# Nanobody substitutions against a Rokubacteria acyltransferase

The target was an acyltransferase from Candidatus Rokubacteria bacterium, possibly a single domain of it.

Target sequence: MRLRRWLHRGLVEWLKALLLIVFRTRLFSLVQQVKTHADILNLKSSLGSCGQAVSIQWPVVVAEPETVHLGQEVSLAAFVHVWGGGGVYIGNRVMIGAHTAIASRTHDYGQDIMYYTVVRKPVTIEDDVWIGSNCVILPGIHIGEGAVVGAGSVVTRDIDAKTVVAGVPARVVARRRERAVQGSEATRGD

Starting nanobody, numbered sequentially along the chain: QVQLVESGGGLVQPGGSLRLSCAASGSDNSVSLRGWYRQAPGKQRELVAHITEEGLTNYADSVKGRFTISRDNAKNTVYLQMNSLKPEDTAVYYCNERRFTKGTSILTGGRFTSSWGQGTQVTVSS

All structures and effects here were computed by comparing predicted complexes, and none was measured.

## Step 1: F100I

Binder F100, in CDR3, rested against target S49, H69, L70 and Y89. The prediction for F100I was greatly weakened affinity, so the starting design remained the current lead. The variant could not be placed on the target with confidence. Isoleucine is hydrophobic too, but its shorter, branched side chain probably could not cover the surface that a flat ring did.

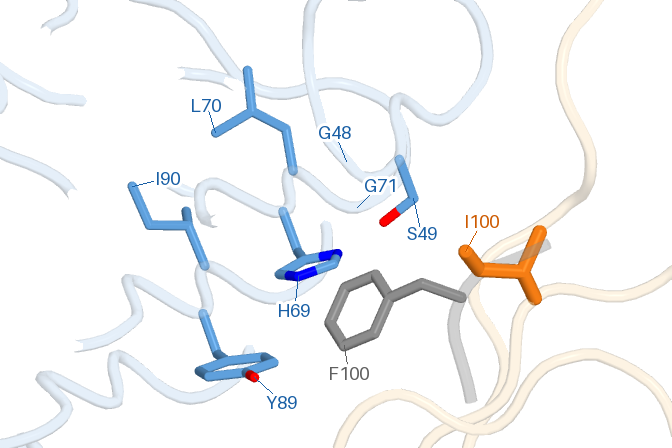
F100I near target S49, H69, L70 and Y89, with the old side chain in gray, the new one in orange and target residues in blue. In every panel, a dashed line is a polar contact in that particular model; the text follows the consensus of the predictions, so the two can differ.

## Step 2: N58D

In CDR2, N58 lay against target G140 and hydrogen-bonded to its backbone. N58D was likely a major setback and was dropped. No reliable binding geometry emerged. Aspartate keeps asparagine's shape but trades a hydrogen-bond donor for a negative charge, plausibly a poor match for nearby backbone carbonyls.

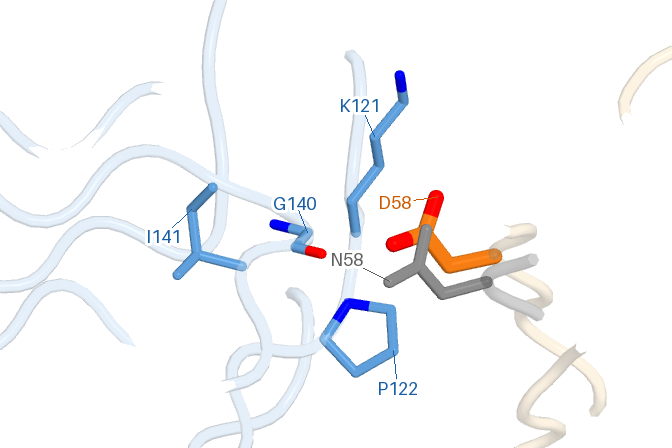
N58D beside target P122, G140 and I141.

## Step 3: G110A

G110, in CDR3, made a backbone-to-backbone hydrogen bond with target C50. Compared with the current lead, the binder carrying G110A showed a predicted loss of affinity and was set aside. Alanine kept that bond and added packing on target S49 and C50. Extra contact did not help, perhaps because even a methyl group crowded the paired backbones or restricted the loop's shape.

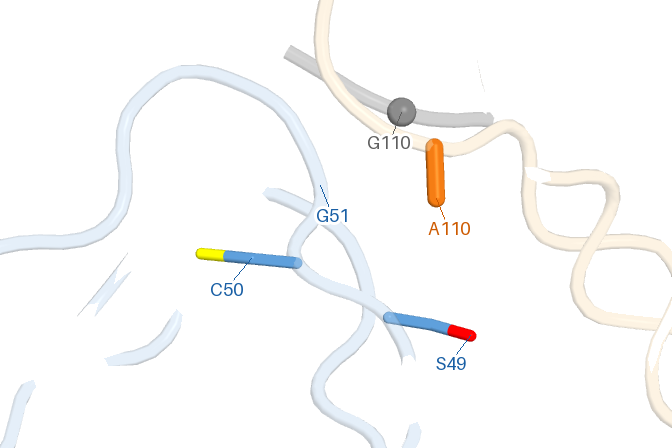
G110A alongside target S49, C50 and G51.

## Step 4: K102Y

K102, also in CDR3, only grazed target S45, L47, G48 and S49. With K102Y, the modelled complex seemed far more loosely bound, and lysine stayed. The variant had no dependable pose, and the faint original contacts did not explain so large an effect. Possibly a flexible, positive side chain suited the backbone carbonyls near the end of the target helix better than a rigid ring.

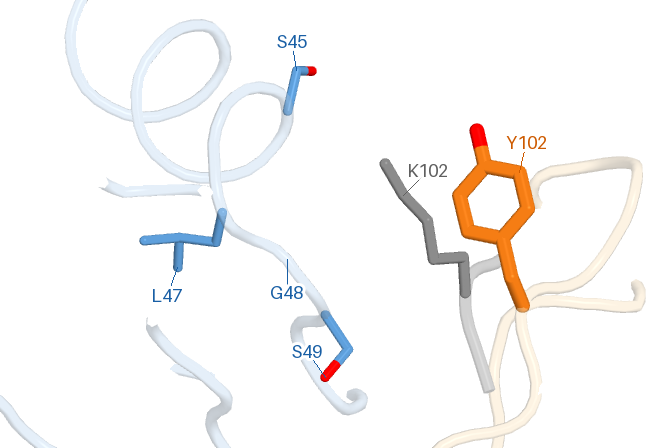
K102Y laid onto the earlier design's pose, near target S45, L47, G48 and S49.

## Step 5: G109N

CDR3 residue G109 brushed target C50, G51 and Q52. The G109N variant was expected to bind about as well as the current lead and was not adopted. Asparagine settled against target G51 and Q52, so there was apparently room for a side chain here, though little reward for this one.

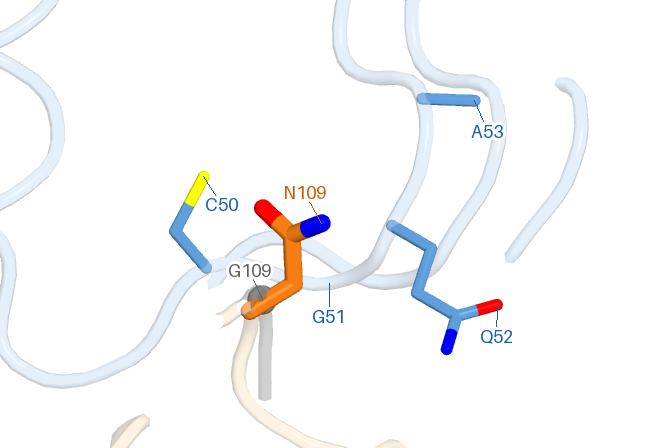
G109N next to target C50, G51 and Q52.

## Step 6: G110L

This step returned to G110, the backbone partner of target C50. G110L was predicted to weaken affinity severely and was discarded. The model found no convincing placement for it. Since alanine had already carried a cost, leucine's greater bulk probably kept the two backbones from meeting.

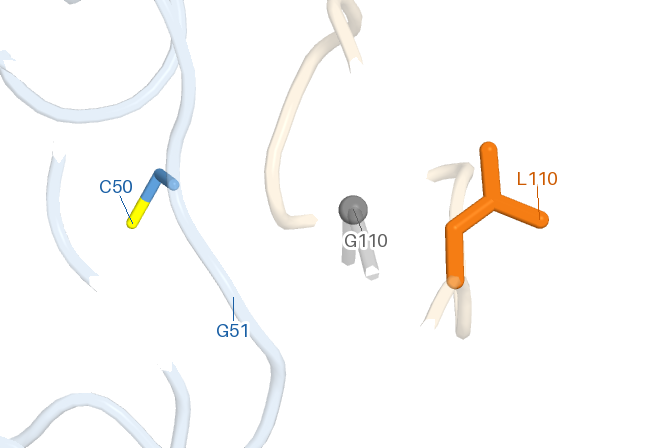
G110L superimposed on the earlier design's pose, by target C50 and G51.

## Step 7: N58Y

Here tyrosine replaced the CDR2 asparagine that bonded to the backbone of target G140. N58Y was likely a setback, so asparagine was retained. The ring still lay on G140, but its hydrogen bond went to target D158 instead, while binder I106 gained contact with target L41. The new contacts apparently did not make up for losing an amide that could engage the target backbone.

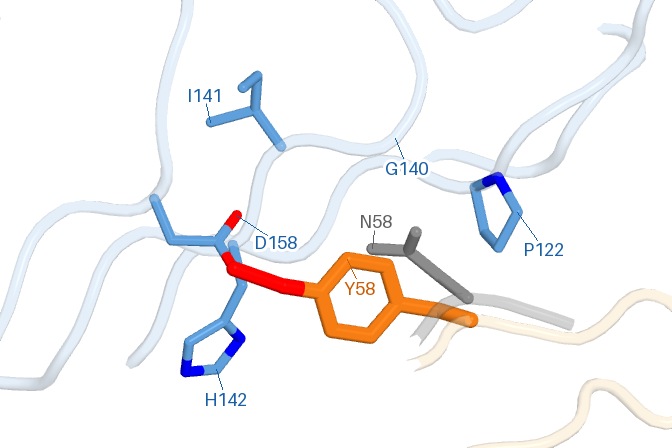
N58Y among target G140, I141, H142 and D158.

## Step 8: V31K

V31, in CDR1, leaned on target H69. Relative to the current lead, the binder carrying V31K showed a predicted gain in affinity and took its place. Lysine made no consistent target contact in this comparison, so the contacts left the gain unexplained. A polar residue may simply have suited this edge of the interface better.

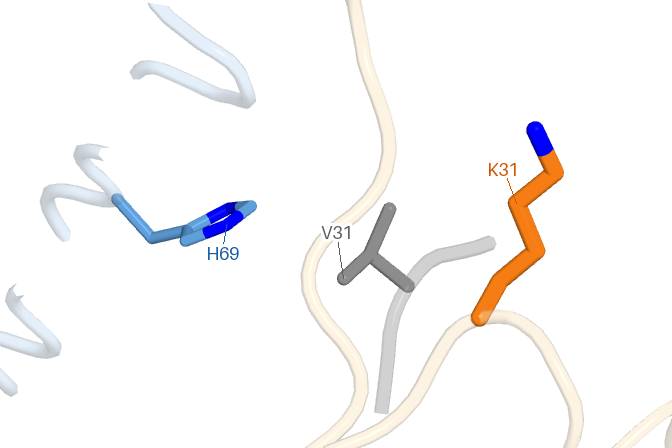
V31K near target H69.

## Step 9: G110I

With K31 in place, isoleucine was substituted for G110, which still paired with the backbone of target C50. With G110I, the predicted complex seemed much more loosely bound, and the current lead was unchanged. No trustworthy pose was obtained. Isoleucine branches right next to the backbone, and the result agreed with alanine and leucine in suggesting that this spot had little room for a side chain.

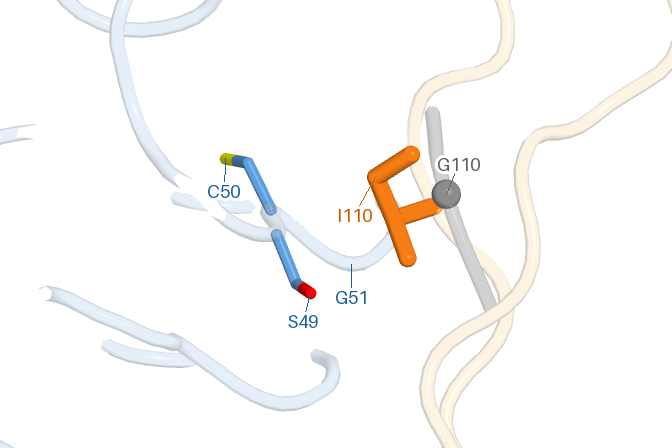
G110I beside target S49, C50 and G51.

## Step 10: T101P

T101, in CDR3, made only glancing contact with target S49 and C50. The T101P variant was expected to bind less tightly than the current lead and was rejected. Proline just skimmed S49. Elsewhere, binder I106 met target S45 and binder R98 formed a salt bridge with target D127, without rescuing the variant. Proline removes a backbone NH and restricts rotation, which may have strained the loop between F100 and K102.

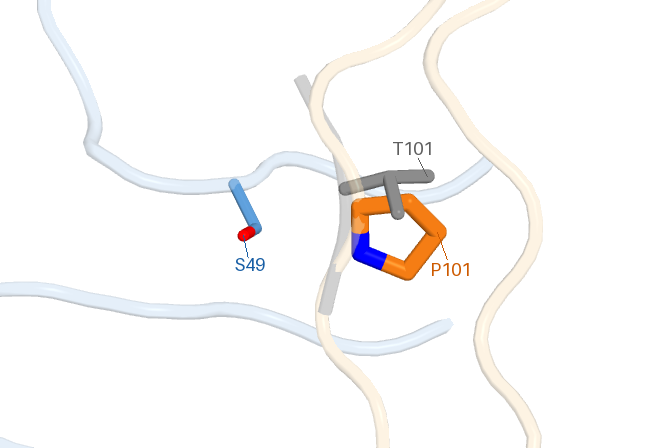
T101P near target S49.

## Step 11: F112S

CDR3 residue F112 sat against target G71, G91 and N92. F112S was predicted to improve affinity greatly, and it joined V31K in the current lead. The backbone of S112 hydrogen-bonded to target Q72 and N92. Binder G110 added a backbone pairing with target Q52, binder F100 reached target I90, and the salt bridge from binder R98 to target D127 was present.

The bulky ring had probably been propping CDR3 away from these polar, glycine-containing loops. Because the new hydrogen bonds used the binder's backbone, serine's small size may have mattered more than its hydroxyl.

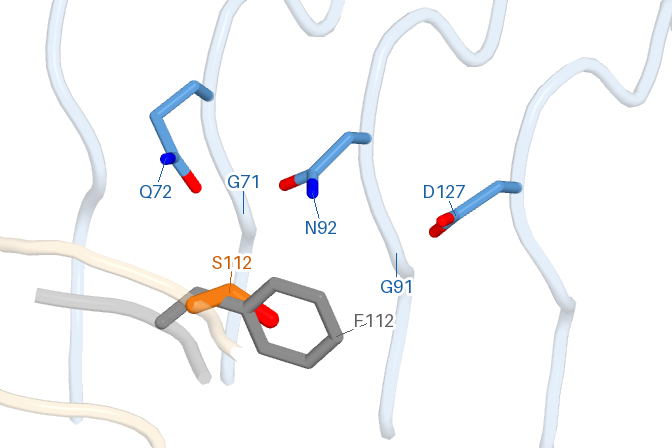
F112S with target G71, Q72, G91, N92 and D127.

## Step 12: N58Q

Glutamine was next at CDR2 position 58, where asparagine touched target G140 and bonded to its backbone. N58Q was likely an improvement and was carried forward with V31K+F112S. Q58 hydrogen-bonded to the backbones of target P122, G140 and I141, and it both packed against and hydrogen-bonded to target T124. The extra methylene seemed to carry the neutral amide into reach of more partners. Aspartate had lacked the donor, and tyrosine presumably had the wrong shape.

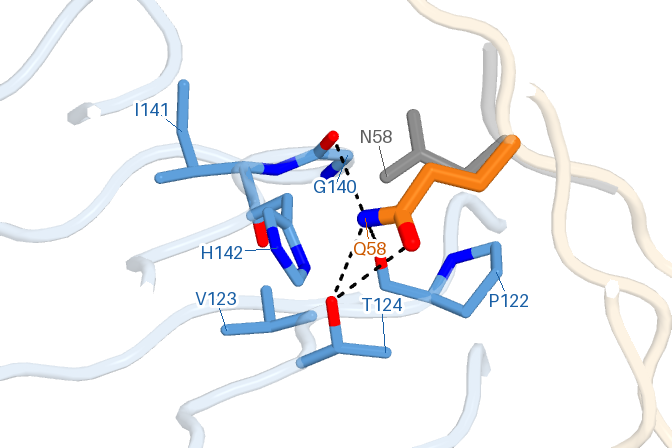
N58Q amid target P122, T124, G140 and I141.

## Step 13: F100W

By now, binder F100 covered target S49, H69, L70, Y89 and I90, and its backbone hydrogen-bonded to S49. Against the current lead, the binder carrying F100W showed essentially no change in predicted affinity, so phenylalanine stayed. Tryptophan covered the same residues and bonded to the backbone of I90, but the bond to S49 was no longer seen. Given the isoleucine result, the patch appeared to favor an aromatic ring, with no net benefit from a larger one.

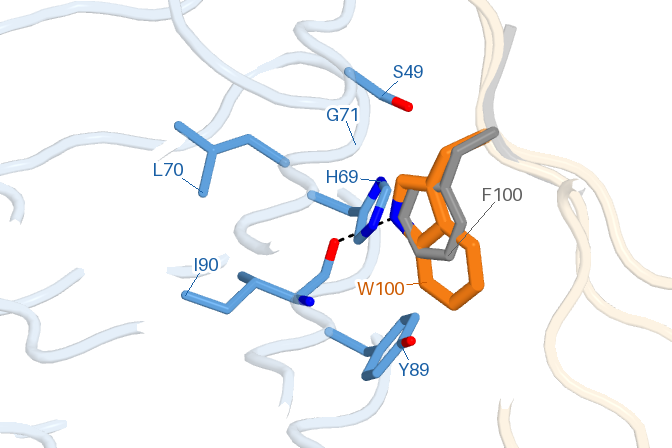
F100W against target S49, H69, L70, Y89 and I90.

## Step 14: T108G

T108, in CDR3, had only a light touch on target Q52. With T108G, the modelled complex seemed about as tightly bound, and the substitution was not kept. Glycine had no persistent target contact, which suggested that the threonine side chain had contributed little.

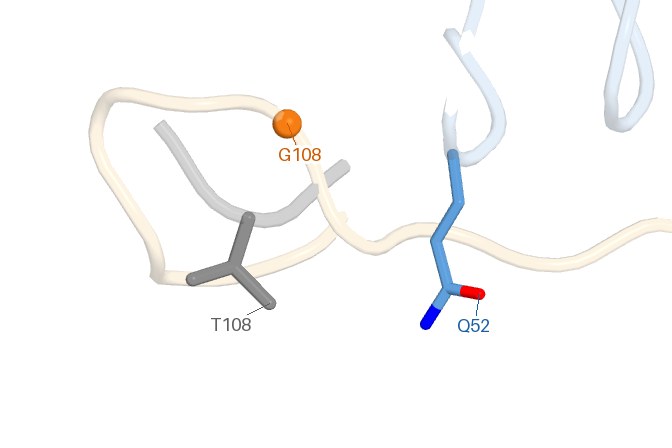
T108G near target Q52.

## Step 15: R111T

CDR3 residue R111 lay at the fringe of target G51, Q52 and Q72. The R111T variant was expected to bind about as well as the current lead and did not replace it. Threonine packed on Q72, while binder S112 lost its backbone hydrogen bond to that residue. The two changes may have roughly cancelled.

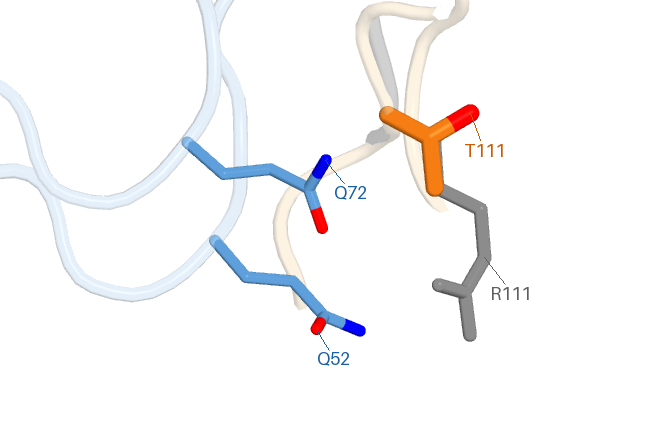
R111T beside target Q52 and Q72.

## The resulting design

The best design overall carried V31K+N58Q+F112S. It was predicted to bind far better than the starting nanobody, with a confidently modelled interface.

Final sequence: QVQLVESGGGLVQPGGSLRLSCAASGSDNSKSLRGWYRQAPGKQRELVAHITEEGLTQYADSVKGRFTISRDNAKNTVYLQMNSLKPEDTAVYYCNERRFTKGTSILTGGRSTSSWGQGTQVTVSS

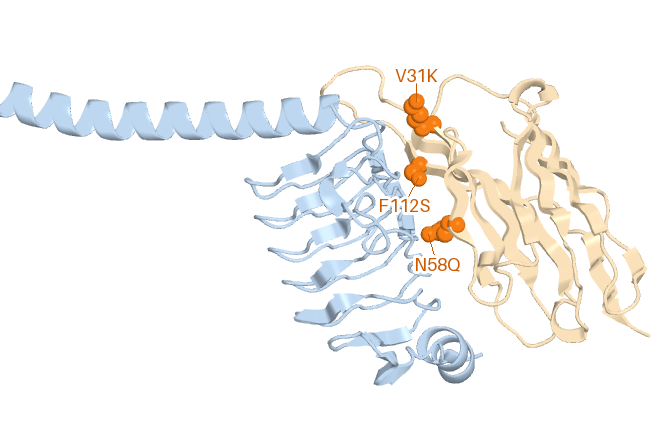
The whole final complex, with the target in pale blue, the binder in pale orange and the side chains that differ from the start as orange spheres.

## What this target wants from a binder

The predictions favored a CDR3 lying close enough to bond through its backbone. That meant glycine at binder position 110, paired with target C50 and Q52, and a small residue such as serine at 112, by target Q72 and N92. They also favored an aromatic ring at 100, either phenylalanine or tryptophan, over the target patch around H69, L70, Y89 and I90.

At binder position 58, the preference was a neutral amide, with glutamine best reaching target T124 and the surrounding backbone. Lysine was favored over tyrosine at 102, and in the final model it bonded to the backbones of target S45 and L47. Lysine also outperformed valine at 31 and ended up against target H69, though the reason for its advantage remained unclear.

Other contacts in the final model were never tested by substitution. Binder R98 formed salt bridges with target E126 and D127, and framework Y37 hydrogen-bonded to E126. Binder L33, H50, T52 and L56 together covered target G86, Y89, P122 and T124, while binder L47 met target H142. Binder I106 and L107 rested on the target helix at S45 and L41.

Binder positions 108, 109 and 111 each tolerated the one substitution tried. The predictions argued against adding a side chain at 110, keeping a bulky ring at 112, or using isoleucine at 100, proline at 101, aspartate at 58, or tyrosine at 58 or 102.